Shaping an antibody interface against a LuxR-type helix-turn-helix domain

A protein surface that mixes charged side chains, exposed backbone and small nonpolar patches is awkward to bind, because a partner must replace the water it displaces with suitable chemistry at each spot. This site, on an HTH luxR-type domain-containing protein from Alphaproteobacteria, poses that problem to an antibody Fv.

Target sequence: MKAHPSLPAASSTPALEALTDRQRECLQLAATGLTSSGIGERLGLSPRTVDEHLMTACSVLGVRTRIQAVACLAVAARRADEPRSFLP

Starting antibody: VH: QVQLVQSGAEVKKPGASVKVSCKASGYTFRDDSFNWVRQAPRQGLEWMGMINTGDGVTRYAQKFKDRVTMTRDTSTSTVYMELSSLRSEDTAVYYCARNNNDGTRGSYKHYWGQGTLVTVSS VL: DIVMTQTPLSLSVTPGQPASISCRSSESVQIGFLKAYLYWYLHKPGQPPQLLIYLASNRYSGVPDRFSGSGSGTDFTLKISRVEAEDVGVYYCMQKVQLPHTFGGGTKVEIK

Computed backbone of the complex, before any changes:
């Protein structure tokens, strides 16, 4: 059993720093409720490419779903003492 | 050290096309967004469009959509912007620019090419 | 398209004095809880534009701390606490919240 793959321990600052710029951008926009299509329009990516970035971001963070990955961002933002630590 | 090096100045007649290159040195292309911005004499900056080097997806400003084509060559780490049906008002300095990351302060990188003057005159 | 309106169009400043430049967008350039996708550039003759401020308030690497950005939603300000000769040029705000990316009309800063 993975140690809390869906929760903050796997989403600590070092894990978030392992995301690529594109993975982070996609994840931050997903956290605002945009679909993969909406994210792609803003970043100049196909929706398929957005989905691949989000899937890989989940793997980097040790979680299974994009909702869990978004939760990692939210927890890390509270801990970082700056409300916008994980900017797009 | 990353640099964006653009092709040299060009003089064109109205109705011709121009293709400006932007070679990235100091790194290998990944999934990066390259933007093209121009400035005509005594005018402000104007965004023309962007290309993603990973999947080749382009987005163009509506003003240029019918006349601009952006491409990339991953083997040479070069992006291109071609503008057709040139008019005198297309006389400008054309810049390529790359930003990679808006997420963390320590990793935000933003690079501009040196600019390419395109003069359209008859 | 989001229209970016800068004021003033030009500033003539005595060296060492402060300067303030306003940028207003026709629509919000902020998405949810994220920082605003608002950027400030300085364009000096013969050089490419230089990024000064990203995401409304973050100074880019190597930018002196006399430059600061603030604002949210549709109203943004760039301040220079003490203008120096090297600060001369045209300042632009720009939004990246949606395509097409759009720039303000520019504010020319000169030394008096």
């Amino acid at each position: 059993m993975k140690a809390h793959p869906s929760l903050p321990a796997a989403s600590s600052t070092p894990a978030l720093e392992a995301l690529t710029d594109r993975q982070r951008e996609c994840l931050q926009l997903a956290a605002t409720g945009l679909t993969s299509s909406g994210i792609g329009e803003r970043l100049g990516l196909s929706p398929r490419t957005v989905d691949e970035h989000l899937m890989t971001a989940c793997s980097v963070l040790g979680v299974r779903t994009r909702i869990q990955a978004v939760a990692c961002l939210a927890v890390a933002a509270r801990r970082a003492d700056e409300p916008r630590s994980f900017l797009p | 050290q990353v640099q964006l090096v653009q092709s040299g100045a060009e003089v064109k007649k109205p109705g011709a096309s121009v293709k400006v290159s932007c070679k990235a040195s100091g790194y290998t292309f990944r999934d990066d967004s390259f933007n093209w911005v121009r400035q005509a004499p005594r005018q402000g900056l104007e965004w023309m469009g962007m290309i993603n080097t990973g999947d080749g997806v382009t987005r163009y400003a509506q003003k240029f959509k019918d006349r601009v084509t952006m491409t990339r060559d991953t083997s040479t780490s070069t992006v291109y912007m071609e503008l057709s049906s040139l008019r005198s008002e297309d006389t400008a300095v054309y810049y390529c620019a790359r930003n990679n990351n808006d997420g963390t302060r320590g990793s935000y990188k933003h690079y501009w090419g040196q600019g390419t003057l395109v003069t359209v005159s008859s | 398209d989001i229209v970016m309106t800068q004021t003033p169009l030009s500033l003539s400043v005595t060296p060492g004095q402060p300067a303030s430049i306003s940028c207003r967008s026709s629509e919000s350039v902020q998405i949810g809880f994220l920082k605003a996708y608002l950027y400030w550039y300085l364009h000096k003759p013969g050089q490419p534009p230089q990024l000064l401020i990203y995401l409304a308030s973050n100074r880019y690497s190597g930018v002196p701390d006399r430059f600061s950005g603030s604002g949210s939603g549709t109203d943004f300000t760039l301040k220079i606490s003490r203008v120096e000769a090297e600060d001369v040029g045209v300042y632009y705000c720009m939004q990246k919240v949606q395509l097409p990316h759009t720039f303000g009309g520019g504010t020319k800063v000169e030394i008096k």

All structures and outcomes here are computed, with a predicted interface score standing in for an assay. Numbering runs sequentially along each chain. Antibody residues are marked heavy or light, and the rest are the target's. Each step is compared with the working design, the best so far.

The first step combines heavy G54Y + heavy N100D + light K35D, and computed binding rises sharply. In CDR-H2, heavy Y54 lies against T49 and hydrogen-bonds to E52, where glycine had no lasting contact. In CDR-L1, light D35 trades the lysine's contact with L87 for a hydrogen bond to Q28. Heavy position 100 only grazes D21 either way. The pose also shifts, and CDR-H3 gains backbone hydrogen bonds to D21 and R22. No single change can be credited, and all three are kept.

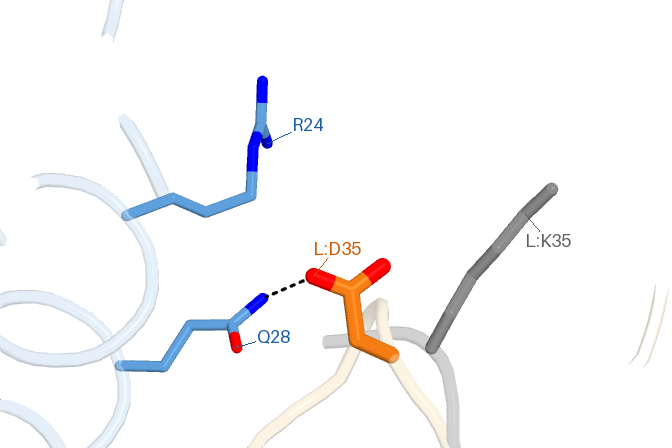
Light K35D near target R24 and Q28, with the old binder laid onto the new pose, the old side chain gray, the new one orange and target residues blue. Here and below, any dashes link polar atoms that lie close in one sampled model; the description keeps to bonds found in a majority of the models.

Heavy D31M + light Y37K underperforms badly in silico and is dropped. In CDR-H1, methionine still touches H53 but forfeits the aspartate's hydrogen bond to it and salt bridge with R22. Light K37 gains a salt bridge with E25 while losing the tyrosine's hydrogen bond to Q28. The new charge pair apparently cannot repay these losses.

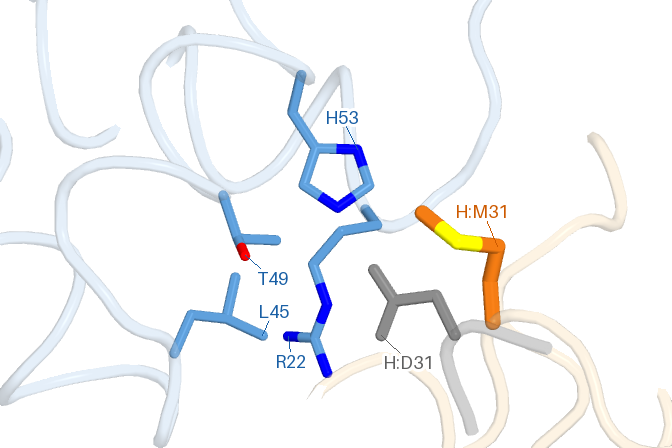
Heavy D31M among target R22, L45, T49 and H53.

Heavy D55Y + light F33M + light D35K is far inferior by the score and is discarded. The changes remove aspartates that hydrogen-bond to S46, T49 and Q28, and a ring resting against A77. Losing those polar bonds is a plausible cause, but the complex cannot be modelled reliably, so the new contacts are unknown.

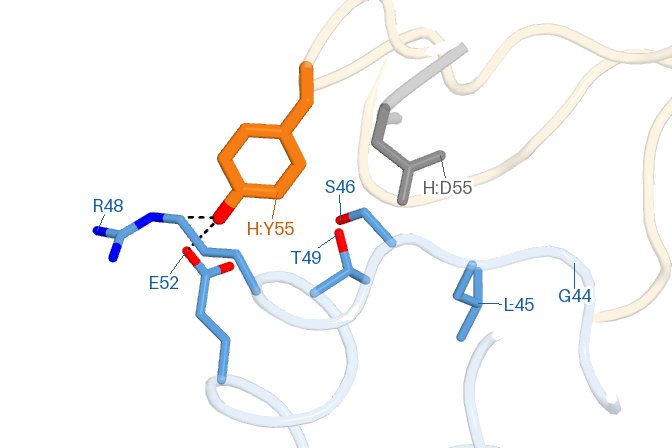
Heavy D55Y beside target S46, R48, T49 and E52.

With heavy D31E + light G32E + light Y37R, computed binding falls steeply, and the working design stands. Beforehand, heavy D31 engages R22 and H53, light G32 skims T32, and light Y37 meets E25 and Q28. Longer charged side chains may fit poorly here, though the new pose is too uncertain to tell.

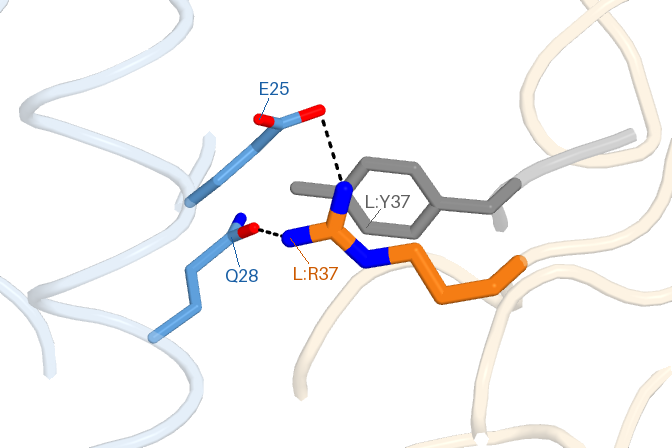
Light Y37R with target E25 and Q28.

Heavy S33D + light F33N outperforms the working design in silico, and both changes carry forward. Heavy D33 turns the serine's hydrogen bond with R22 into a salt bridge, while heavy D31 loses its own bridge to that arginine. Light N33 gives up the ring's contact with A77. A better placed carboxylate beside R22 may explain the gain, although neither change is tested alone.

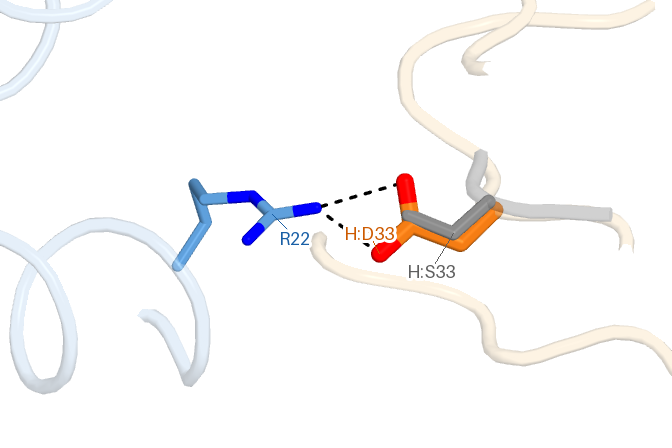
Heavy S33D next to target R22.

Heavy F29L + light Q98E leaves computed binding about level and is not kept. Neither residue at heavy 29 engages the target. In CDR-L3, light E98 leans on R42 as glutamine does, without forming a salt bridge. Opposite charges can be neighbours without pairing.

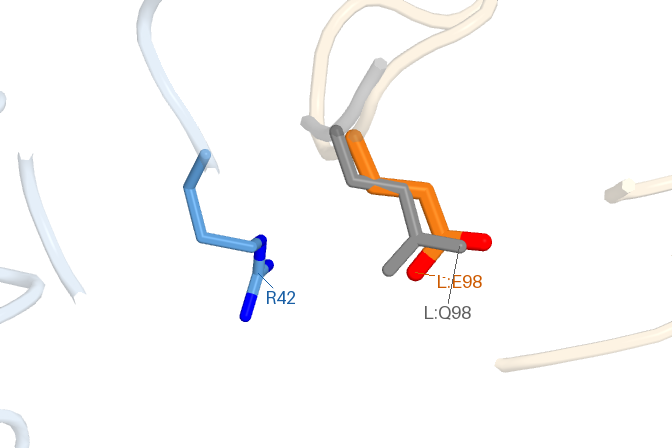
Light Q98E alongside target R42.

Light L34F is superior by the score and joins the working design. Leucine touches only Q28, whereas phenylalanine also reaches A31, L73 and A77. Since this change comes alone, the gain belongs to it, probably because the broad ring covers a nonpolar patch that leucine cannot span.

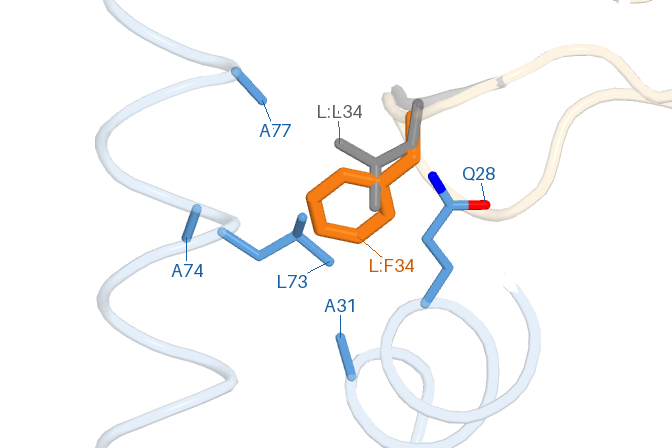
Light L34F amid target Q28, A31, L73, A74 and A77.

After heavy D55N + light L99I, computed binding goes down a long way, so both are rejected. Heavy D55 hydrogen-bonds to T49 and to the side chain and backbone of S46. Asparagine keeps none of these bonds, and neighbouring heavy Y54 loses T49 and E52. Light I99 also loosens the leucine's contact with R42. Replacing an acceptor oxygen with a donor amide group may unravel the CDR-H2 network, but the light change could share the blame.

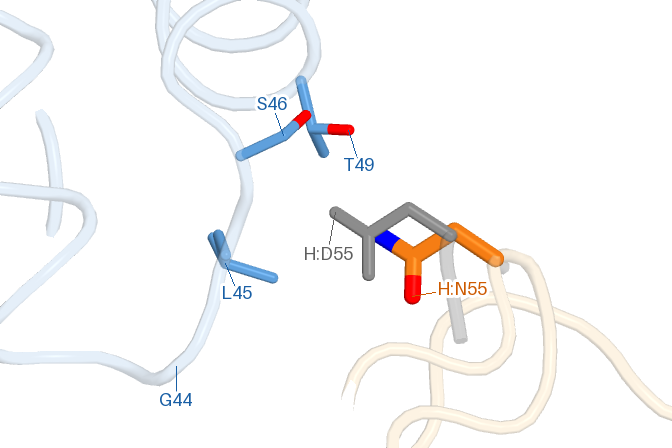
Heavy D55N facing target G44, L45, S46 and T49.

Heavy V57T + heavy G103S roughly ties with the working design and is set aside. Threonine keeps the valine's contacts with G44 and L45 and swaps its packing against S46 for a hydrogen bond to that residue's backbone, seemingly an even trade. Heavy position 103 bonds to D21 through its main chain, which serine preserves.

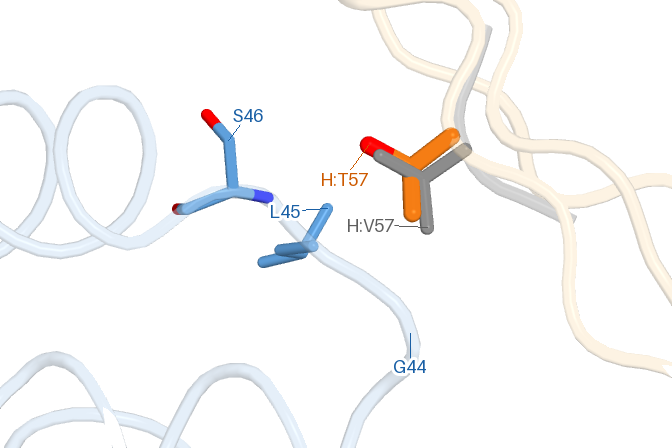
Heavy V57T by target G44, L45 and S46.

Heavy D31T + heavy T104Y + light F34Y is comparable by the score and is not adopted. Heavy T31 loses the hydrogen bond to H53, while heavy Y104 settles against A18, L19 and T20, which threonine only brushes. Light Y34 covers the same patch as phenylalanine. The aspartate at heavy 31 seems dispensable now, perhaps because heavy D33 pairs with R22.

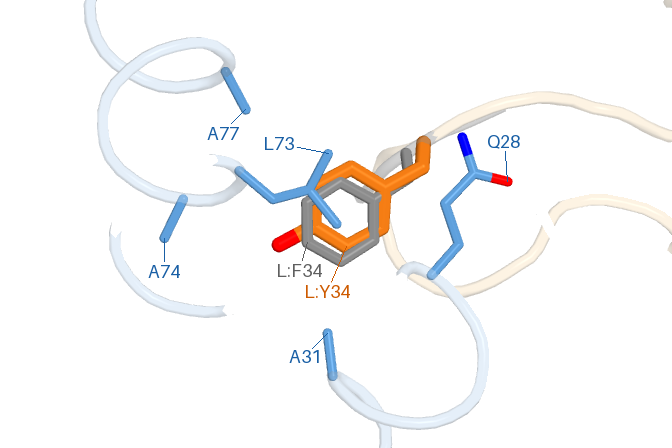
Light F34Y with target Q28, A31, L73, A74 and A77.

Light Y37Q + light V97W makes little difference in silico, and neither is retained. Glutamine largely withdraws from E25 and Q28. Tryptophan keeps the valine's backbone hydrogen bond to R42 and adds contact with L29 and T32. A loss and a gain may cancel, or both may be small.

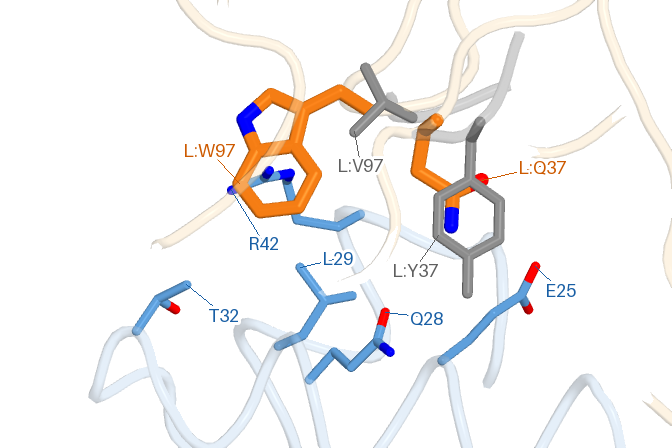
Light V97W and light Y37Q among target E25, Q28, L29, T32 and R42.

Computed binding holds steady with heavy G103T + heavy Y108H, so the working design stays. The backbone bond from heavy 103 to D21 again survives a larger side chain. Histidine hydrogen-bonds to D21 where tyrosine rests against it, with no evident advantage.

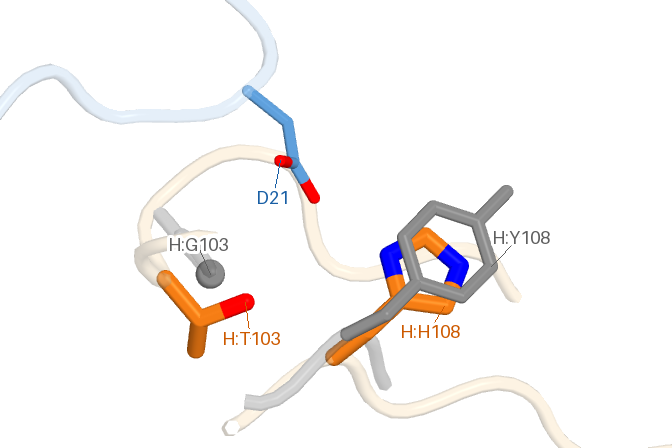
Heavy G103T and heavy Y108H around target D21.

Heavy R59N + light I31Y + light L99W comes out about even by the score and is left behind. Heavy N59 loses the salt bridge with E41, and light Y31 meets Q28 and L29 as isoleucine does. Light W99 extends the leucine's contact from R42 to L43 and hydrogen-bonds to the backbone of E41 and R42, possibly offsetting the lost bridge.

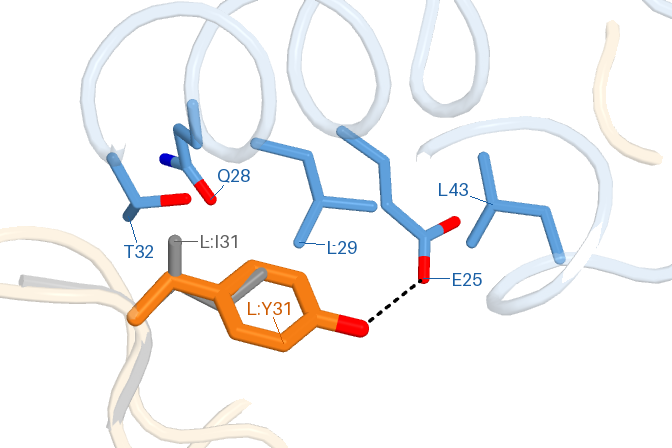
Light I31Y near target E25, Q28, L29, T32 and L43.

Heavy D102M is neutral in silico and is not carried forward. Both side chains merely graze T20, which suggests that charge matters little at this CDR-H3 position.

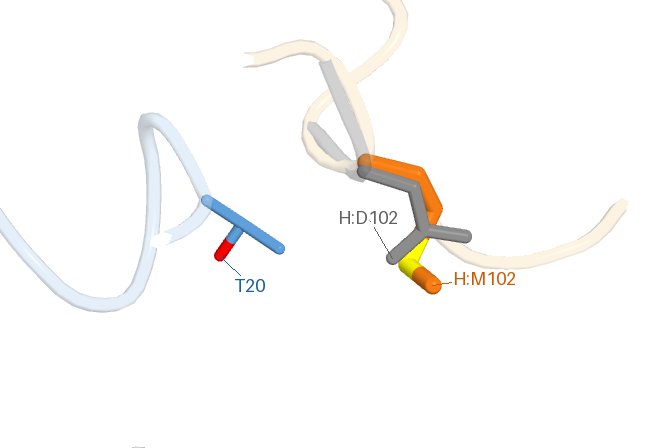
Heavy D102M beside target T20.

With light I31L + light V97L, computed binding scarcely moves, and the working design is unchanged. Light L31 still lies against Q28 and L29, and light L97 retains the backbone bond to R42. Similar aliphatic side chains appear to do the same job.

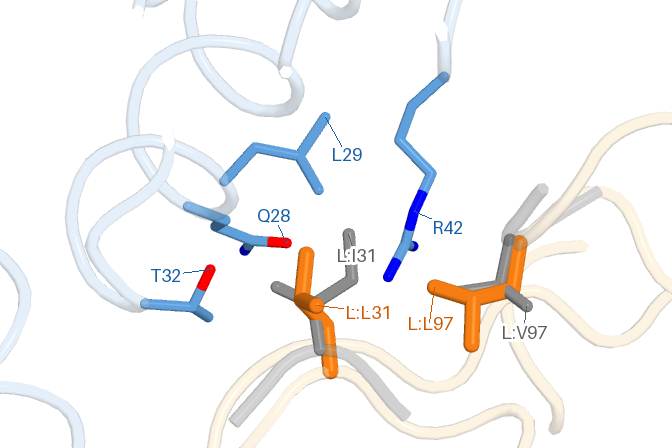
Light I31L and light V97L with target Q28, L29, T32 and R42.

Light Q98L is on a par by the score and is passed over. Leucine rests against R42 just as glutamine and glutamate do, so this contact seems indifferent to polarity.

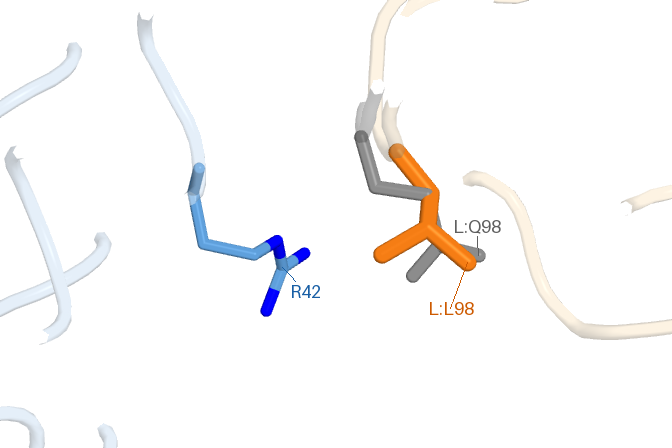
Light Q98L next to target R42.

Heavy N52T + light G32N + light V97W performs much like the working design in silico and is not kept. Heavy T52 exchanges contact with L45 for a hydrogen bond to the G44 backbone, and light N32 loses the glycine's faint touch on T32. Light W97 again reaches L29 and T32 with no net gain, so added contact need not raise predicted affinity.

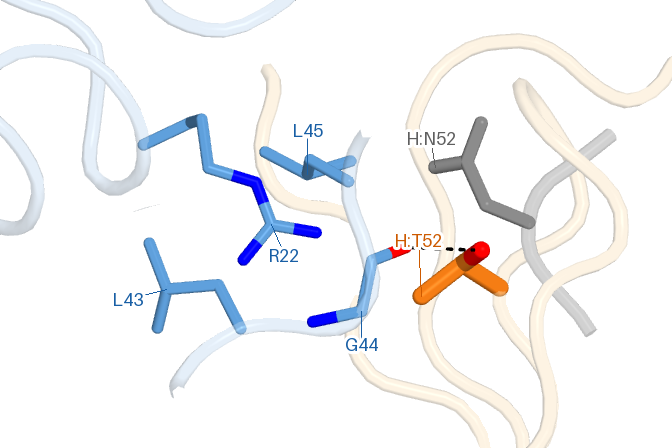
Heavy N52T among target R22, L43, G44 and L45.

The best design overall carries heavy S33D + heavy G54Y + heavy N100D + light F33N + light L34F + light K35D. It is far superior to the start by the score, and its interface is predicted with confidence.

Final antibody: VH: QVQLVQSGAEVKKPGASVKVSCKASGYTFRDDDFNWVRQAPRQGLEWMGMINTYDGVTRYAQKFKDRVTMTRDTSTSTVYMELSSLRSEDTAVYYCARNDNDGTRGSYKHYWGQGTLVTVSS VL: DIVMTQTPLSLSVTPGQPASISCRSSESVQIGNFDAYLYWYLHKPGQPPQLLIYLASNRYSGVPDRFSGSGSGTDFTLKISRVEAEDVGVYYCMQKVQLPHTFGGGTKVEIK

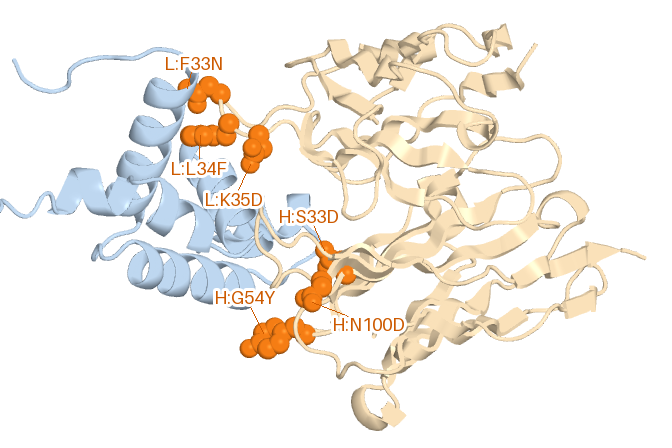
The whole final complex, with the target pale blue, the binder pale orange and side chains that differ from the start as orange spheres.

Against this target, the predictions favor short acidic side chains at polar anchor points: heavy D33 for R22, heavy D55 for S46 and T49, and light D35 for Q28. They also favor heavy Y54 across T49 and E52, although all these assignments rest on combined changes. The clearest single preference is an aromatic ring at light 34, covering A31, L73 and A77. Heavy 103 and light 97 bond through their backbones and accept varied side chains, and heavy 102 and light 31 and 98 are similarly tolerant.

The predictions argue against disturbing the heavy D55 network, even with asparagine, and against leaving R22 without a well placed acidic partner. A positive charge at light 37 also deserves caution, though it appears only alongside changes at heavy 31.